User: How does this starting nanobody sit on its target, the LexA repressor from Eubacteriales?

Target: MVGPVFNHVCLSNQDLLNAIKNYTERHGYSPTIRELSKITGAGVGTVHKHLNELLYGGYVKVEQPRRRALRVVKDYD

Starting design: QLQLVESGGGLVQAGGSMRLSCAASRNIGNMLVGWHRQAPGKQRELVAKIYGDRTDYADSVKGRFTISRDNTKNTVYLQMNSLKVEDTAVYYCAAFEASRLYEYWGQGTQVTVSS

Predicted starting complex, target first:
Amino acid sequence: MVGPVFNHVCLSNQDLLNAIKNYTERHGYSPTIRELSKITGAGVGTVHKHLNELLYGGYVKVEQPRRRALRVVKDYD
Amino acid sequence: QLQLVESGGGLVQAGGSMRLSCAASRNIGNMLVGWHRQAPGKQRELVAKIYGDRTDYADSVKGRFTISRDNTKNTVYLQMNSLKVEDTAVYYCAAFEASRLYEYWGQGTQVTVSS
Repeated sequence: MVGPVFNHVCLSNQDLLNAIKNYTERHGYSPTIRELSKITGAGVGTVHKHLNELLYGGYVKVEQPRRRALRVVKDYD
Repeated sequence: QLQLVESGGGLVQAGGSMRLSCAASRNIGNMLVGWHRQAPGKQRELVAKIYGDRTDYADSVKGRFTISRDNTKNTVYLQMNSLKVEDTAVYYCAAFEASRLYEYWGQGTQVTVSS
């Protein structure tokens, strides 16, 4: 058993954006909320908060009505 | 399911003021809410957004428009002052529900600014 890792407590907006980008690149489709929660180790509430921040900042968009509709549209500088 | 209903649009003279309302069928206090507009022959554009206590505006409306919310009424407002003919458009509100990765839209309300 490895010691505790606190990366999940300090999840950043950029960390979530990178998780979305990397997942989409590997799979050819965007992740769900549950998949992001699993990948990052963050609770779904934390993922929601960061998604709202990324949307507010214009880094992602949601392309309805498709399933797996999350799209990255710009990166952090 | 979330219903959004815009109201308050109509005809106004240039230089005038108008307040739009976006009434939601349930609490939207934790959602990102935006006002968008679409003028004839143009693409829909975001004009104002609110998330928590933060607000932001398109450059074309900054200083003239103010977005606000009243969570006790599940309503988001757009106060539009110093209106110009160029502000003529259908105005839509949209709210993003992160838990569903879904954005809800209202039907729109027409704003017509006459010279």

Advisor: The structures and binding outcomes here all come from computed models of the complex, not from measurement. Residues are numbered sequentially along each chain, without an antibody scheme.

The nanobody covers a mostly helical patch. In CDR2, K49, Y51, R54 and T55 gather around target Y56, and R54 forms a salt bridge with target E53. L32 in CDR1 rests against target L55 and Y56. In CDR3, F96 lies on target N52, L55 and V62, A98 meets target H48, L101 reaches target I33 and L70, and Y102 and E103 engage target Q64.

User: What happens with A to N at binder position 98?

Advisor: Predicted affinity falls sharply. A98 sets its methyl group against target H48, where a larger, polar amide may not fit. That is an inference, since the variant has no reliable pose.

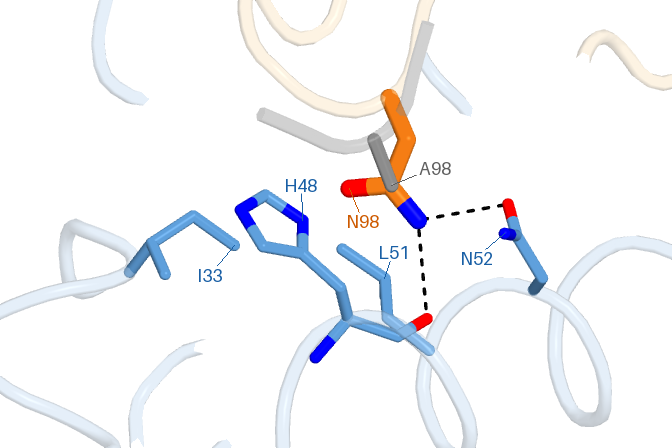
A to N at position 98 near target H48, L51 and N52, with the old side chain gray, the new one orange and target residues blue. Here and below, any dashes link polar atoms that lie close in one sampled model; the description keeps to bonds found in a majority of the models.

User: And Y to H at position 102?

Advisor: This mutation is expected to reduce affinity. Binder Y102 leans on target Q64, and histidine's smaller ring may cover it less well, though its placement is uncertain.

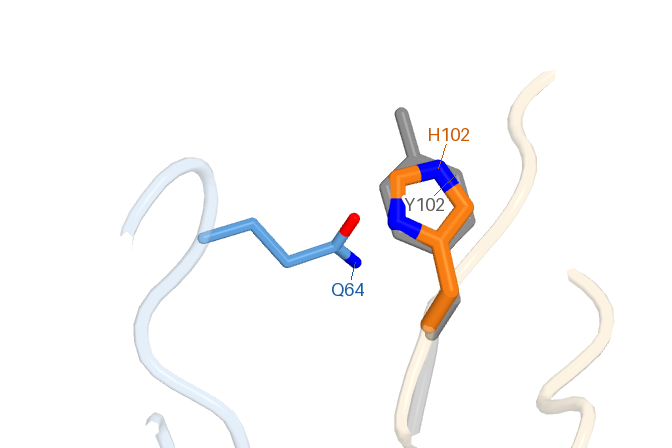
Y to H at position 102, beside target Q64.

User: What about L to V at position 32, K to M at 49 and Y to Q at 102?

Advisor: The combination ranks far worse, with no dependable pose. Methionine cannot make binder K49's hydrogen bond to the backbone of target Y56, and glutamine removes the ring beside target Q64. Either could matter, but no mutation is isolated.

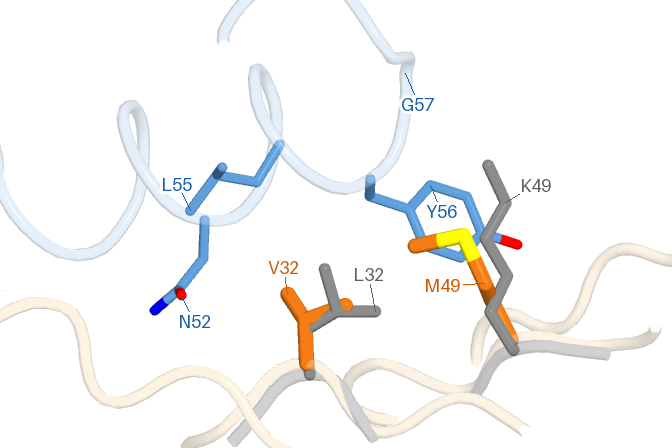
L to V at position 32 and K to M at 49, near target L55 and Y56.

User: How about F to L at position 96 with S to G at 99?

Advisor: The pair is predicted to bind worse. Its geometry is unresolved, but leucine may cover target N52, L55 and V62 less fully than phenylalanine. Binder S99 only grazes target I33 and H48, though glycine could loosen the loop.

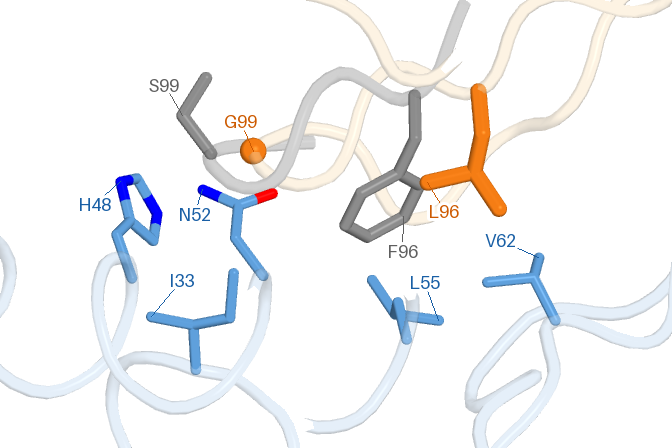
F to L at position 96 and S to G at 99, with target I33, H48, L55 and V62.

User: What of G to D at position 52 with L to V at 101?

Advisor: Predicted affinity rises, and both mutations carry forward into the best design so far. Binder position 52 has no consistent target contact before or after, and V101 meets the same hydrophobic target residues as leucine, I33 and L70. The contacts do not explain the gain.

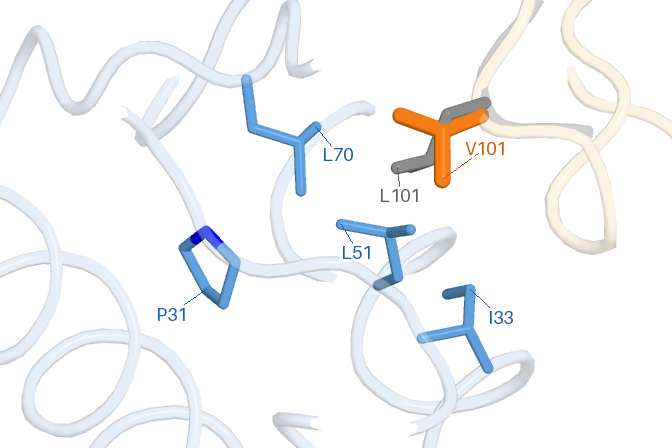
L to V at position 101, among target P31, I33, L51 and L70.

User: From there, what does R to M at position 54 do?

Advisor: It is predicted to diminish binding greatly. Methionine lies against target Y56 but, being uncharged, loses the salt bridge to target E53. A new contact between binder V101 and target V62 does not compensate, suggesting that the charge pair is important.

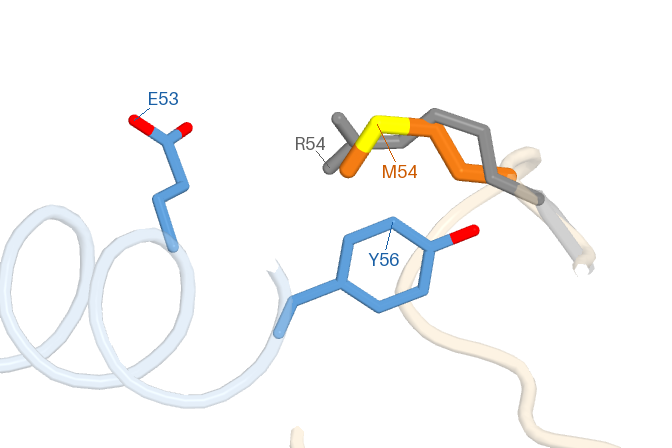
R to M at position 54, beside target E53 and Y56.

User: And L to P at position 32, D to Y at 56 and Y to E at 102?

Advisor: This trial ranks far worse. Binder P32 keeps target L55 but trades target Y56 for N52. Binder E102 no longer holds target Q64, and neighboring E103 loses its backbone hydrogen bond to that residue. Binder position 56 only brushes target Y56 either way. The lost contacts are plausible causes, but their effects cannot be separated.

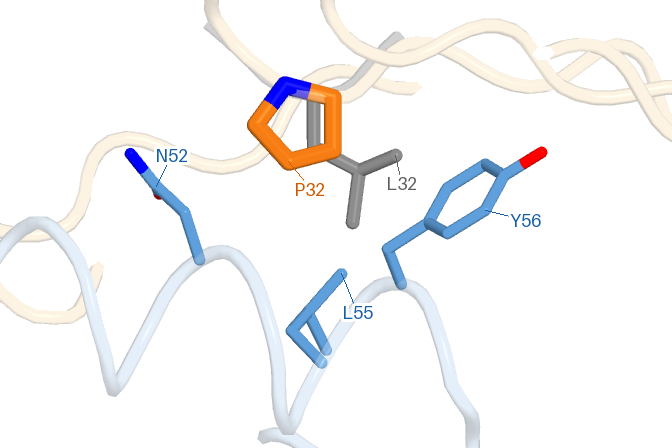
L to P at position 32, with target N52, L55 and Y56.

User: What about F to L at position 96 with S to T at 99?

Advisor: Predicted affinity falls steeply, and no trustworthy pose emerges. In the best design so far, F96 spans target L51, N52, L55 and V62. Both trials with leucine here lose ground, hinting that the ring matters, although each also changes binder S99.

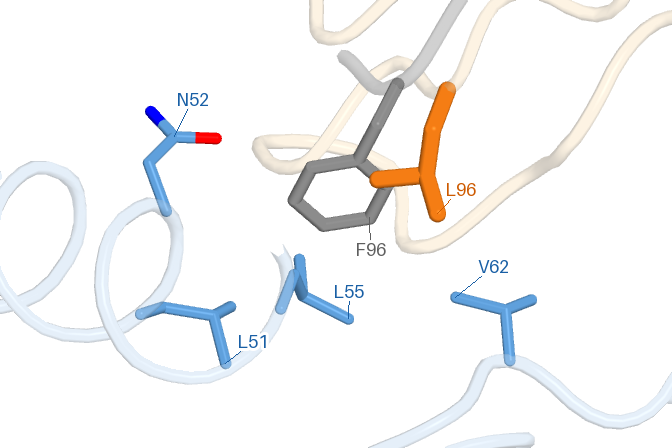
F to L at position 96, near target L51, N52, L55 and V62.

User: How does R to G at position 54 fare with V to T at 101?

Advisor: It is predicted to bind much worse. The pose is uncertain, but glycine cannot form the salt bridge to target E53, and threonine brings a hydroxyl to a position facing hydrophobic target I33 and L70. Both could be costly.

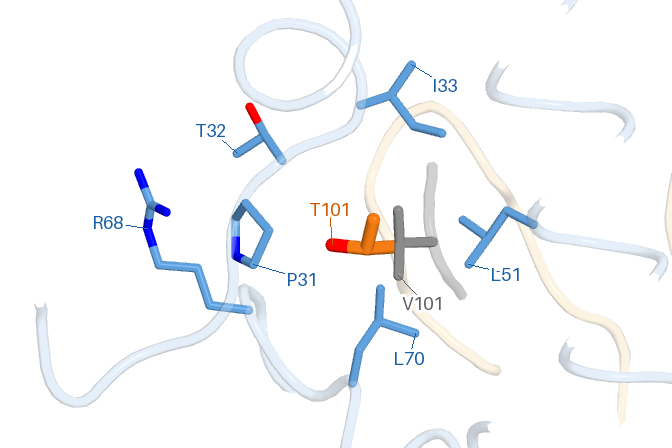
V to T at position 101, with target I33, L51 and L70.

User: And N to P at position 30, T to S at 55 and F to I at 96?

Advisor: Together they are expected to reduce affinity. Binder P30 still just skims target N52, and S55 retains the backbone hydrogen bond to target Y56. The clearest change is at binder I96, which keeps only target L55 of phenylalanine's partners. Nearby, A98 shifts from target H48 to L51, S99 gains target H48 and V101 gains target V62, apparently without making up for the ring.

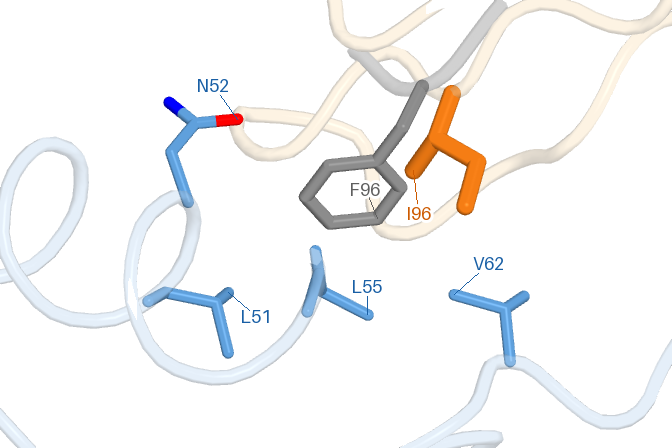
F to I at position 96, near target L51, N52, L55 and V62.

User: What does E to L at position 103 do?

Advisor: It is predicted to boost binding, so L103 joins the best design so far. The hydrogen bond to target Q64 persists, as it uses the binder's backbone. No new contact accounts for the improvement.

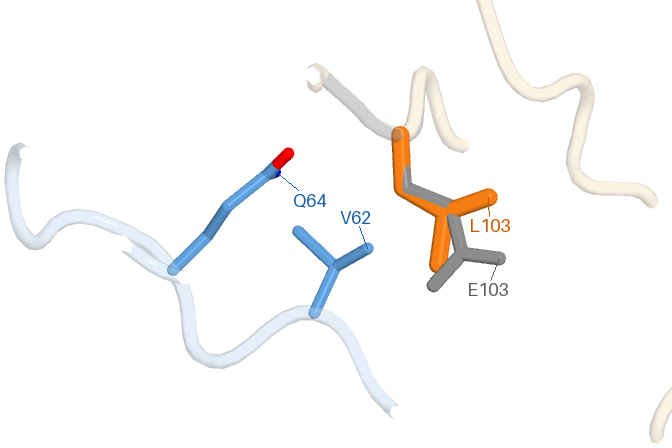
E to L at position 103, beside target V62 and Q64.

User: What about R to Y at position 54 with F to Q at 96?

Advisor: That variant ranks far worse and cannot be placed with confidence. Tyrosine offers no positive charge to target E53, while polar glutamine probably suits target L51, L55 and V62 poorly.

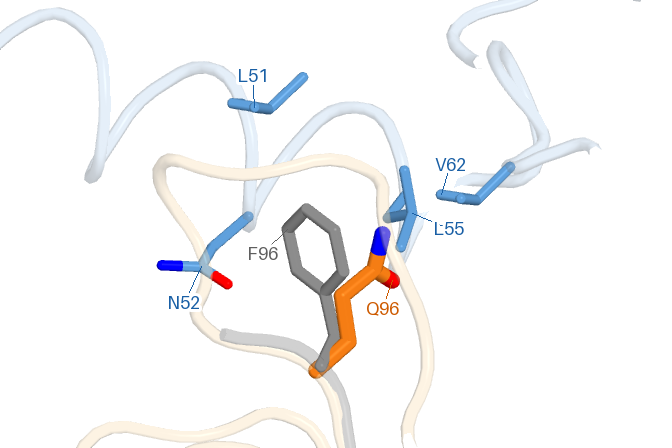
F to Q at position 96, laid onto the earlier design's pose, with target L51, L55 and V62.

User: And K to H at position 49, Y to S at 51 and F to Y at 96?

Advisor: Predicted affinity falls a long way, leaving the pose in doubt. Histidine may not reach the backbone of target Y56, serine removes a ring lying across target N52, E53 and Y56, and tyrosine adds a hydroxyl at a hydrophobic patch. Any of these could contribute.

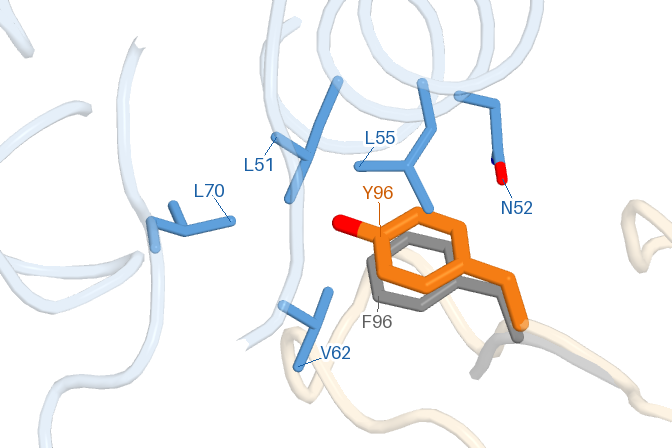
F to Y at position 96, laid onto the earlier design's pose, with target L51, L55, V62 and L70.

User: How about L to V at position 32, V to I at 101 and L to Y at 103?

Advisor: These are expected to enhance affinity, and all three carry forward. Binder V32 adds target N52 while keeping L55 and Y56. Binder I101, a carbon larger than valine, adds target L51, and Y103 lays its ring on target L55 and V62. Binder R54 and D56 gain backbone hydrogen bonds to target Y56, and R54 also rests against it. A closer overall fit may explain the gain, but no single mutation can take the credit.

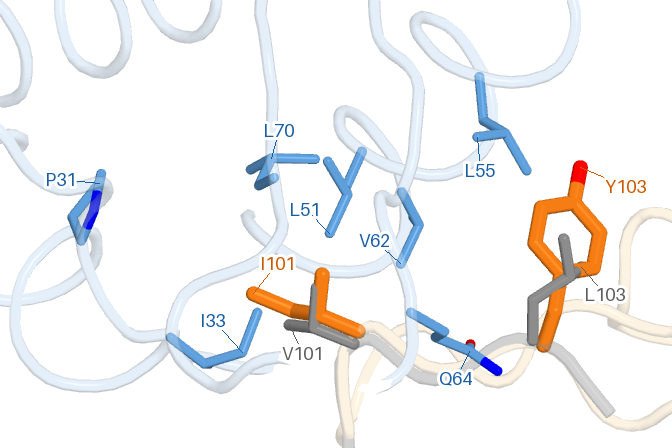
V to I at position 101 and L to Y at 103, with target I33, L51, L55, V62 and L70.

User: What happens with Y to E at position 103?

Advisor: Predicted affinity is about unchanged, and the best design so far keeps Y103. Glutamate loses the contacts with target L55 and V62 but preserves the backbone hydrogen bond to target Q64. The ring therefore seems to add little in this setting.

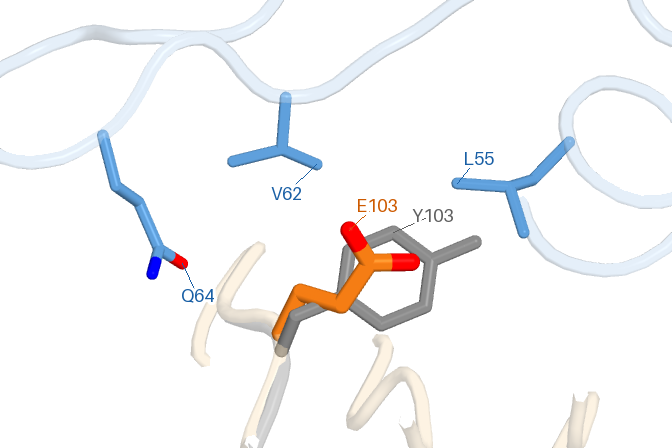
Y to E at position 103, near target L55, V62 and Q64.

User: And V to Y at position 32 with Y to S at 103?

Advisor: The pair is predicted to bind much worse. Binder Y32 still touches target L55 and Y56 and makes a backbone hydrogen bond to target N52, which binder F96 now meets too. However, R54 loses its backbone hydrogen bond to target Y56, and S99 loses target H48. Binder S103 keeps the same bond to target Q64 as the tolerated glutamate, so crowding by Y32 is the likelier cause, though it is not isolated.

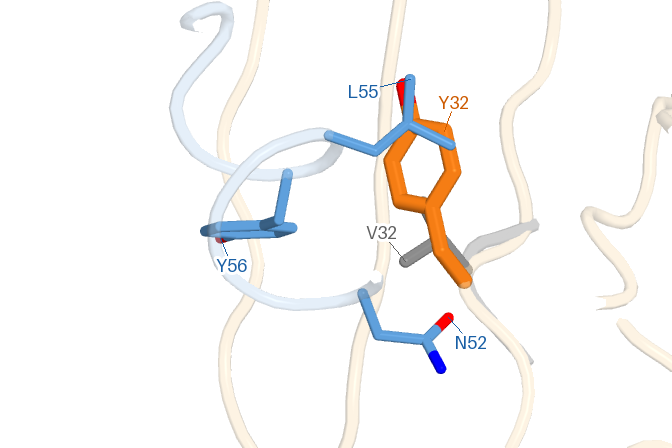
V to Y at position 32, beside target N52, L55 and Y56.

User: Which design is best overall, and what does this target want?

Advisor: The overall best carries V32, D52, I101 and Y103. It ranks far better than the start, and its interface is confidently predicted.

Final design: QLQLVESGGGLVQAGGSMRLSCAASRNIGNMVVGWHRQAPGKQRELVAKIYDDRTDYADSVKGRFTISRDNTKNTVYLQMNSLKVEDTAVYYCAAFEASRIYYYWGQGTQVTVSS

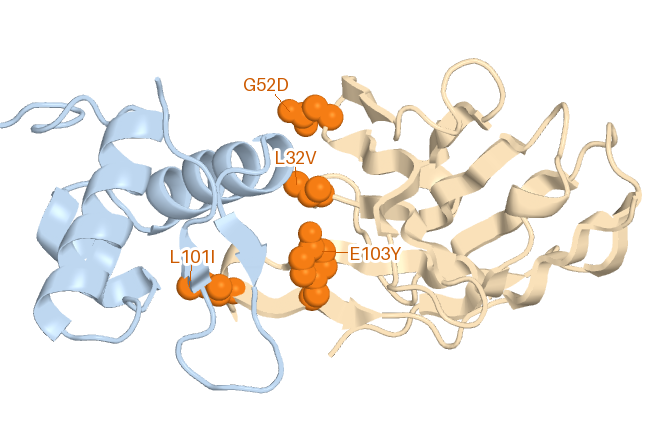
The whole final complex, with the target pale blue, the binder pale orange and side chains that differ from the start as orange spheres.

The predictions favor a positively charged R54 opposite target E53, with binder K49, Y51 and the CDR2 backbone holding target Y56. On the hydrophobic patch, they favor phenylalanine at binder position 96 against target L51, L55 and V62, and a branched aliphatic residue such as isoleucine at 101 against target I33 and L70. Target Q64 is best served by binder Y102 and a backbone hydrogen bond from position 103, where several side chains are tolerated.

They also favor small alanine at binder position 98 and a modest aliphatic residue at 32. The clearest things to avoid are losing the charge at 54, asparagine at 98 and histidine at 102. Replacing F96 or putting proline or tyrosine at 32 also looks unfavorable, although that evidence comes only from combined mutations.